Minibinder variants against a Pvc16 N-terminal domain-containing protein

The starting design was an 88-residue minibinder modelled against a Pvc16 N-terminal domain-containing protein from Bacillota. Its first strand paired with a target strand, the following loop reached a second target strand, and its third helix lay across the neighbouring surface.

Target sequence: MSYTAIADVSQSLTKLFRNTLSPEPIKKKENIGLCSPAEKGDFQLSLYLYNIEESGEFRQNIMIEMNDGSQKYPPKVFYLYYLLTAYSTADIKSKALDEHKILGKAIQILHDNQILSGSMLEGQLRNTDQEIRIETKNLSYDEMMRIWHFNDIPYSLSVAYKVGPIYIESTKFKKPPRVIKSSIKILRSDK

Starting binder sequence: GARYKIIISYKYEGAKGPIIFEAEITERQAKELRRVLRKMLAAKSKREMRAAVRTLRPELLSEKEAEKAGALLEMIFLILADQRGPNN

Predicted starting complex, target first:
């Protein structure tokens, strides 16, 4: 898995939104993109990667020594957490409703595209057999406010998503080696 | 209840030995993983193997159990798919 995997996921999500939310309800594709809310500029929908979490559920006990003396580390498993925020330039009387419509459709698009795979993937991920799941991350008010550390920026309506798993491997090889043998065993361990 | 573990062992070409993953799993996860894994190992193509992974029944598991089982199956899928090569 390439070091670009995180960027590739972000680009895949951006492309999905640009292809489905433009021209309705967002007329210009360039008003959909990656940014923090503090840097929103002309965006009407922003996607903000606010946390990368390594899974603690998987243990790899052995670093592998290769025949050429180099060392290969097992892949690391990550989950990506995005904040999706809607903004409107409409008059104060219409602004909130516009934001609700934008975010509502964005939520619907992610519900309809819960698995990113194949042609939906960008960059190096496109050439893989991976399926990447998108799930709503339910945040309490307190959790959301801790993410929203933009001191001079009022809170804007947001929803969080958990995306993954993604795998990042050691890149000490010019060409990734291929798996030639495997074994999977499930054992009762309490005897 | 009964305690289980999954051991995933795989060897890269040119390596002196295999990589070994171990994870503790619940009895519910073990039951589901065995069922799905059997289908994956019997699959004749990557497409069929992917279809097998999708047969996981998350409603029989807690949210955390389902997430871990899904991630384990995805890891196994990527290992087995890499072993098959780019065309199958």
């Amino acid at each position: 898995m390439s070091y670009t995997a995180i960027a590739d996921v972000s680009q895949s999500l951006t492309k999905l939104f640009r292809n489905t939310l433009s021209p309705e309800p967002i007329k210009k594709k360039e008003n959909i993109g990656l940014c923090s809310p503090a840097e929103k500029g002309d965006f009407q929908l922003s996607l903000y990667l606010y946390n990368i979490e390594e899974s603690g559920e998987f243990r790899q006990n052995i670093m592998i020594e290769m025949n050429d003396g180099s060392q290969k580390y097992p892949p690391k498993v990550f989950y990506l957490y995005y904040l999706l925020t809607a903004y409107s330039t409409a008059d104060i009387k219409s602004k909130a409703l516009d934001e609700h419509k934008i975010l509502g459709k964005a939520i619907q698009i992610l519900h309809d595209n819960q698995i990113l795979s194949g042609s939906m993937l960008e960059g190096q991920l496109r050439n893989t057999d991976q399926e990447i799941r998108i799930e709503t991350k339910n945040l309490s008010y307190d959790e959301m406010m801790r993410i929203w550390h933009f001191n001079d920026i009022p809170y804007s309506l947001s929803v969080a998503y958990k995306v993954g798993p993604i795998y990042i491997e050691s890149t000490k090889f010019k060409k990734p080696p291929r798996v030639i043998k495997s074994s999977i065993k499930i054992l009762r361990s309490d005897k | 209840g009964a305690r289980y573990k999954i051991i995933i062992s795989y060897k890269y070409e040119g390596a002196k030995g295999p990589i070994i993953f171990e994870a503790e799993i619940t009895e519910r996860q073990a039951k589901e993983l065995r069922r799905v894994l059997r289908k994956m190992l019997a699959a004749k193509s990557k497409r069929e193997m992917r279809a097998a992974v999708r047969t996981l029944r998350p409603e029989l598991l807690s949210e955390k159990e389902a997430e871990k089982a899904g991630a384990l199956l995805e890891m196994i899928f990527l290992i087995l798919a890499d072993q098959r090569g780019p065309n199958n």

All structures were computed, and so was each verdict on whether a change helped, hurt or maintained binding. Every swap was made in the binder, and each variant was compared with its parent, the best design up to that point.

E67Q was predicted to be neutral and was not kept. Binder E67, in the third helix, formed a salt bridge with target K162 but sat near the like-charged target E135. Glutamine hydrogen-bonded to K162 and still touched target Y79, so losing an attraction may have offset removing a repulsion.

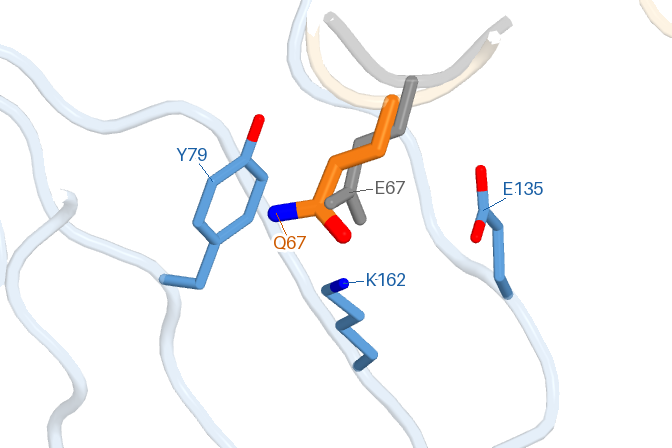
E67Q beside target Y79, E135 and K162, with the old side chain gray, the new one orange and target residues blue. In every panel, a dashed line is a polar contact in that particular model; the text counts only contacts that most of the models share.

R34W with G70R made binding more likely, by the model, and this variant became the parent. In the first helix, tryptophan gave up arginine's hydrogen bond to the backbone of target I186 but still packed against that hydrophobic residue. In the third helix, where glycine had made no steady contact, arginine formed a salt bridge with target E135 and lay against target R133 despite their like charges. Either swap could have supplied the gain.

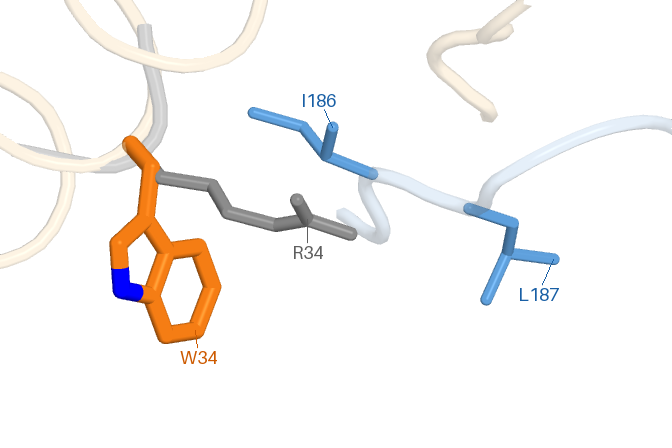
R34W with target I186 and L187.

L72V was predicted to be beneficial and was carried forward. Both side chains packed against target F58 from the third helix. The smaller valine may have fitted the ring more comfortably, but the contacts offered no clear explanation.

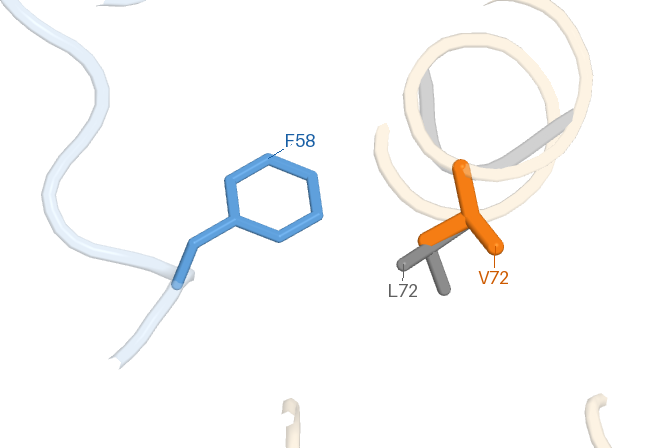
L72V with target F58.

K16M with P18K left the design far less likely to bind, by the model, and was discarded. In the parent's loop, K16 bonded to target E65 through both its backbone and a salt bridge, while the P18 backbone hydrogen-bonded to target N61. The variant could not be placed reliably on the target. Losing the charge pair, proline's rigidity or both may have unsettled the loop.

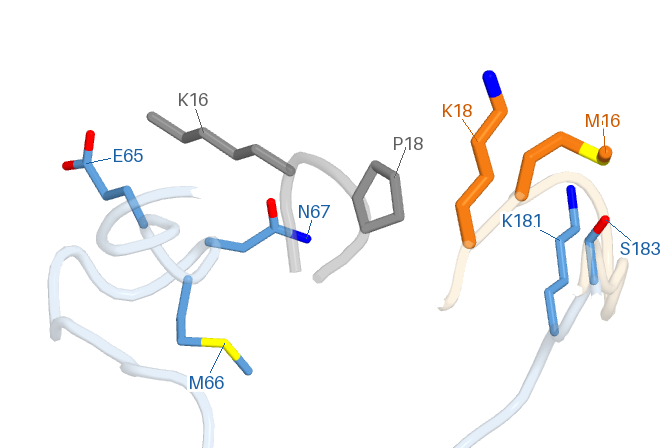
K16M and P18K laid onto the parent's pose, with target E65, M66, N67, K181 and S183.

F77I with D82V, both in the third helix, was predicted to be strongly deleterious. Isoleucine lost phenylalanine's contact with target D129. Valine still touched target R178 and V179, but the hydrogen bond to the V179 backbone disappeared. The helix also lost hydrogen bonds to target Y167 and E131, suggesting a wider shift, and the parent was retained.

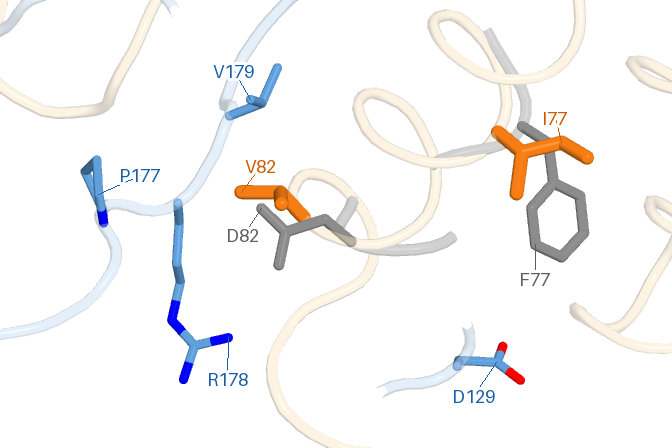
D82V and F77I with target D129, P177, R178 and V179.

The model rated R70G with D82S less likely to bind, so it was dropped. Restoring glycine removed the contacts with target R133 and E135. Serine kept the hydrogen bond to target V179 but no longer reached target R178. This was consistent with a useful arginine at binder position 70, without isolating it.

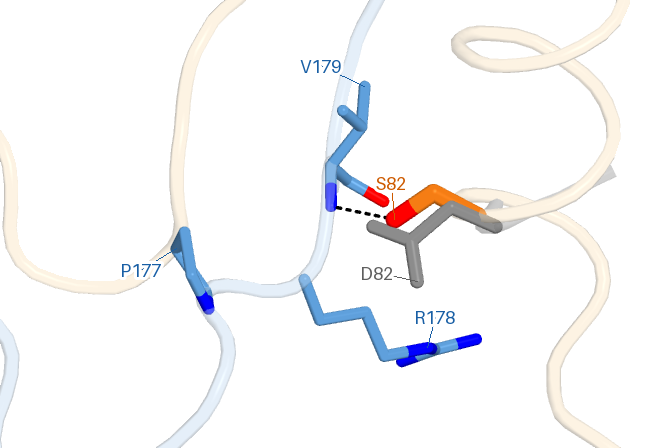
D82S with target P177, R178 and V179.

R3S was neutral in the prediction and was not adopted. This residue near the binder's N-terminus paired with target S189 through its backbone, which serine did equally well.

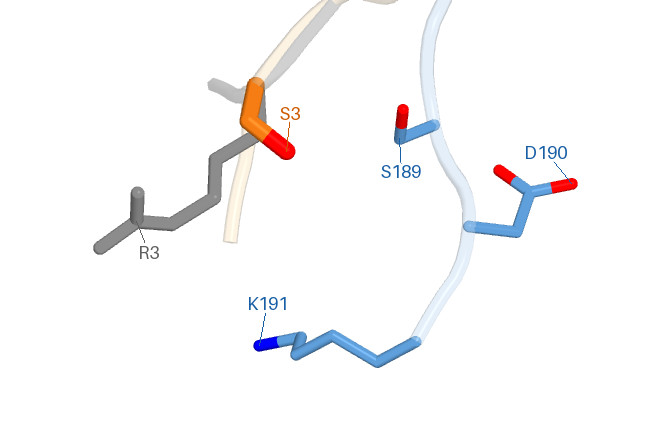
R3S with target S189, D190 and K191.

L33Y was predicted to be deleterious and was set aside. Leucine and tyrosine each only grazed target I186 from the first helix, so the contacts did not explain the loss. The larger, more polar ring may have disturbed the binder's own packing.

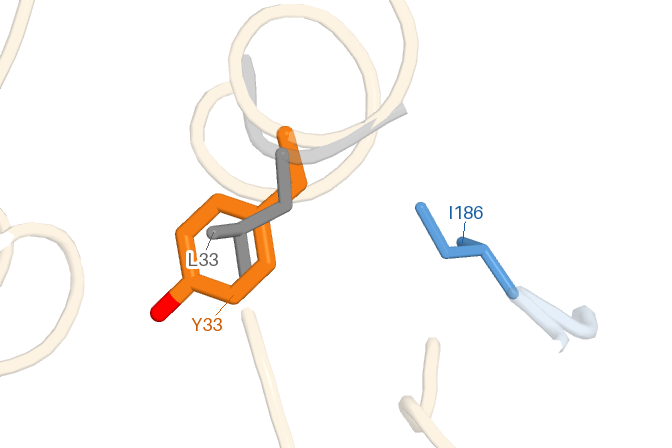
L33Y with target I186.

With K11L and A71M together, binding became more likely in the model, and both entered the parent. In the first strand, leucine kept the backbone bonds to target I180 and K181 and added packing against them. In the third helix, methionine retained alanine's contact with target F58 and backbone bond to target Y167, and also reached target E57. Both swaps plausibly buried more nonpolar surface.

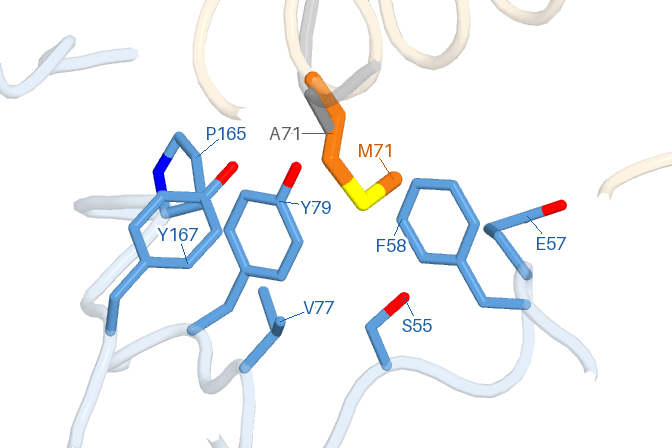
A71M with target S55, E57, F58, V77, Y79, P165 and Y167.

For G17W the prediction was strongly deleterious, and the parent stood. The loop glycine lay just within reach of target I64 and E65, and tryptophan merely brushed I64. Its bulk bought little contact, and the turn may have needed a backbone shape that glycine adopts more easily.

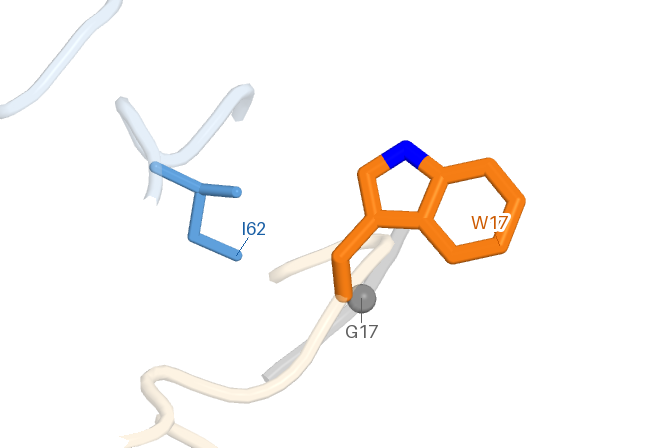
G17W with target I62.

I6L with F77K was less likely to bind, by the model, and was not kept. In the first strand, isoleucine had packed against target I184 and I186, whereas leucine hardly met them, and neighbouring binder K5 lost contacts too. Lysine at binder position 77 gained a salt bridge to target E131 and a hydrogen bond to the backbone of target D129. Those additions did not rescue the pair, possibly because the strand packed more loosely.

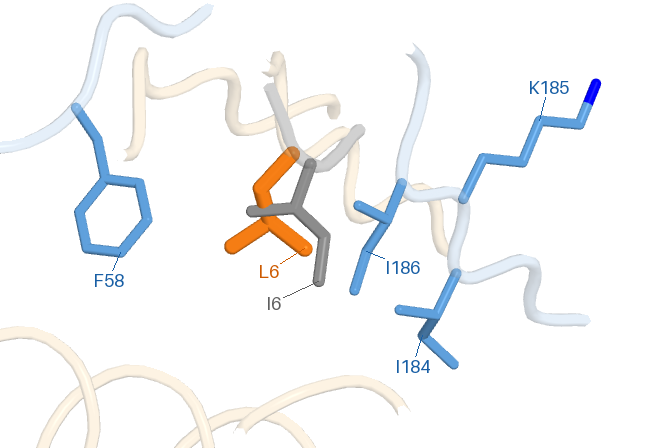
I6L with target F58, I184, K185 and I186.

Y12E was predicted to be beneficial and joined the parent. At the end of the first strand, tyrosine had rested against target K72, P177, R178 and V179. Glutamate kept the P177 contact and formed a salt bridge with K72, while binder D82 regained its hydrogen bond to V179. The charge pair apparently outweighed both the lost packing and the nearby negative charge of target E169.

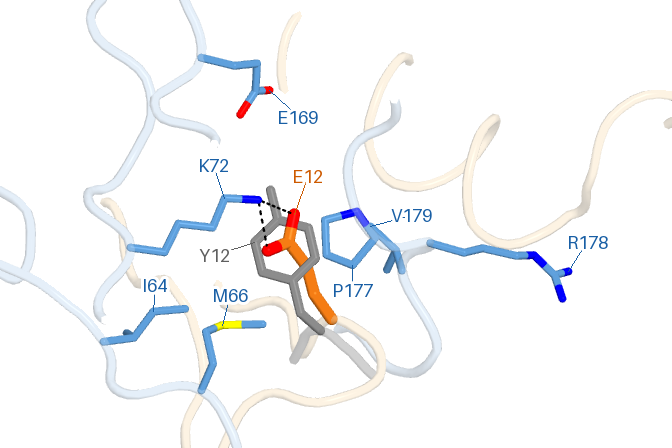
Y12E with target I64, M66, K72, E169, P177, R178 and V179.

R70Y with Q83W lowered the modelled likelihood of binding and was dropped. Tyrosine still lay against target R133 and removed the like-charge pairing there. At the end of the third helix, tryptophan gained a hydrogen bond to the backbone of target I180, but lost glutamine's bonds to target R178 and S182 and its packing on target K181. That disrupted polar network is a plausible cause, although neither swap was tested alone.

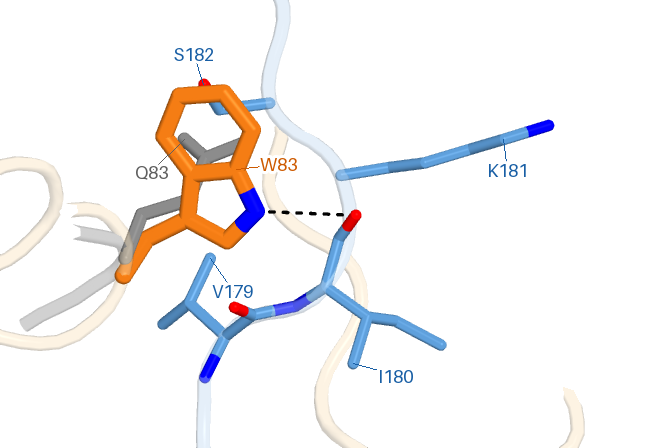
Q83W with target V179, I180, K181 and S182.

E67K came out deleterious in the prediction, leaving the parent unchanged. Lysine lost the salt bridge to target K162 and made only marginal contact with target E135, while binder M71 and M75 lost contacts with target Y167. Since glutamine had been tolerated, this position seemed to need a hydrogen-bond acceptor for K162 more than a negative charge.

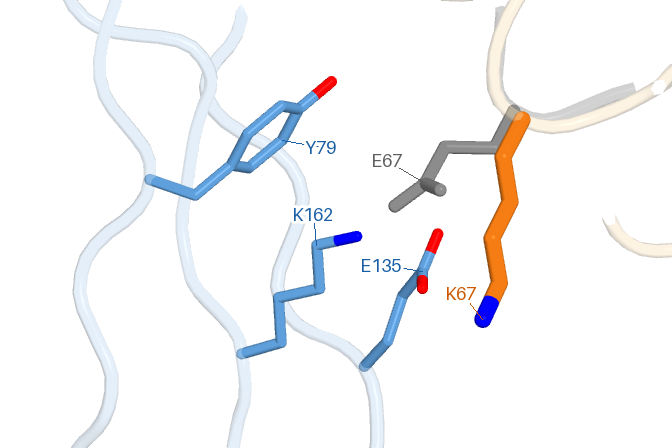
E67K with target Y79, E135 and K162.

R3Q left predicted binding about the same and was not taken up. Glutamine lost the bond to target D190 but preserved backbone pairing with target S189. As with serine, side-chain identity appeared to matter little here.

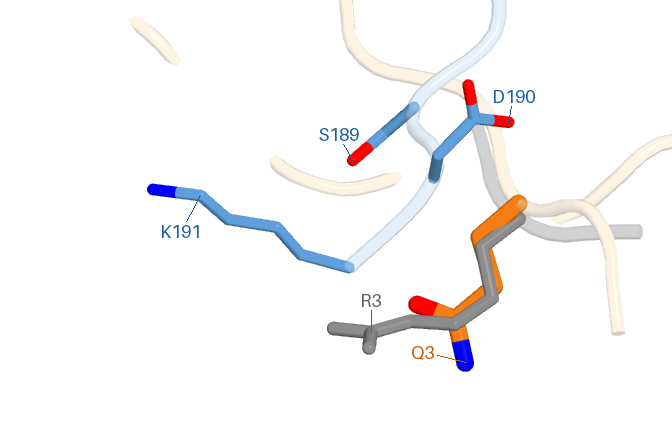
R3Q with target S189, D190 and K191.

The reversion L11K was predicted to be neutral, so leucine stayed. Lysine kept the backbone bonds to target I180 and K181 while losing the packing against I180. This suggested that A71M had supplied most of the earlier joint gain, although the parent had since acquired Y12E next door.

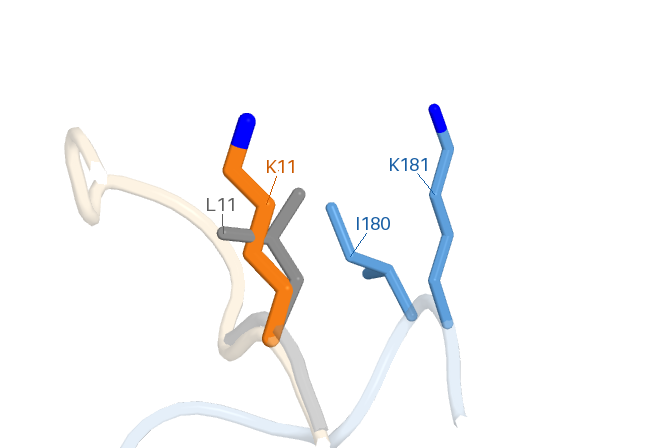
L11K with target I180 and K181.

A15K with I19L was much less likely to bind, by the model, and was discarded. In the parent, A15 in the loop touched target M66, and I19 in the second strand packed against target I64 and P74. The model found no dependable placement for the variant. A long charged residue or altered branching may have spoiled this hydrophobic fit, but the effects could not be separated.

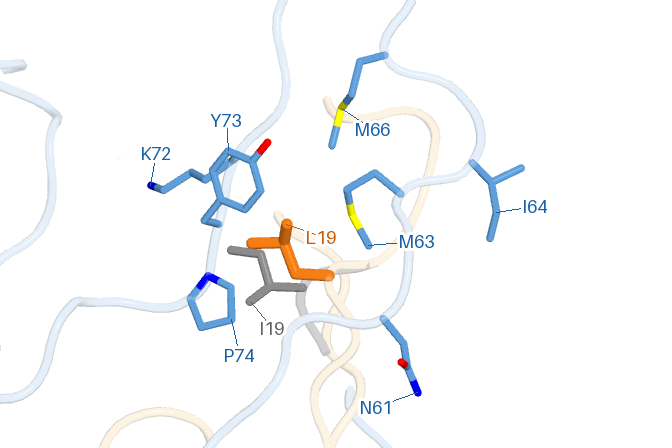
I19L with target N61, M63, I64, M66, K72, Y73 and P74.

The best design overall carried K11L, Y12E, R34W, G70R, A71M and L72V. It was far more likely to bind than the starting design, by the model, and its interface was predicted with confidence.

Final binder sequence: GARYKIIISYLEEGAKGPIIFEAEITERQAKELWRVLRKMLAAKSKREMRAAVRTLRPELLSEKEAEKARMVLEMIFLILADQRGPNN

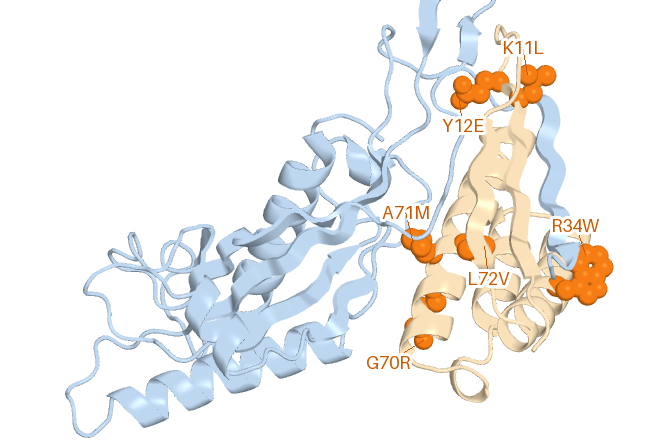
The whole final complex, with the target pale blue, the binder pale orange and side chains that differ from the start as orange spheres.

The predictions favored a binder that paired its first strand with target R178 to S189 and covered target I184 and I186 with hydrophobic side chains, as binder I6, I8, W34, L37 and I76 did. Binder positions 3 and 11 worked mainly through their backbones and tolerated other side chains. Around target F58, the model preferred valine at binder position 72 and probably methionine at 71, which in the final complex also reached target Y79 and P165. It favored glutamate at binder position 12 for target K72, and glutamate or glutamine at 67 for target K162. Arginine at binder position 70 was supported only by paired swaps, and its salt bridge to target E135 did not persist in the final complex.

The predictions argued against lysine at binder position 67, tyrosine at 33 and tryptophan in place of G17. All variants that altered the binder's stretch from A15 to I19 fared far worse in the model, which favored keeping that turn and its contacts with target I64, E65 and M66. Replacing binder I6, F77, D82 or Q83 also accompanied predicted losses, though always alongside another swap.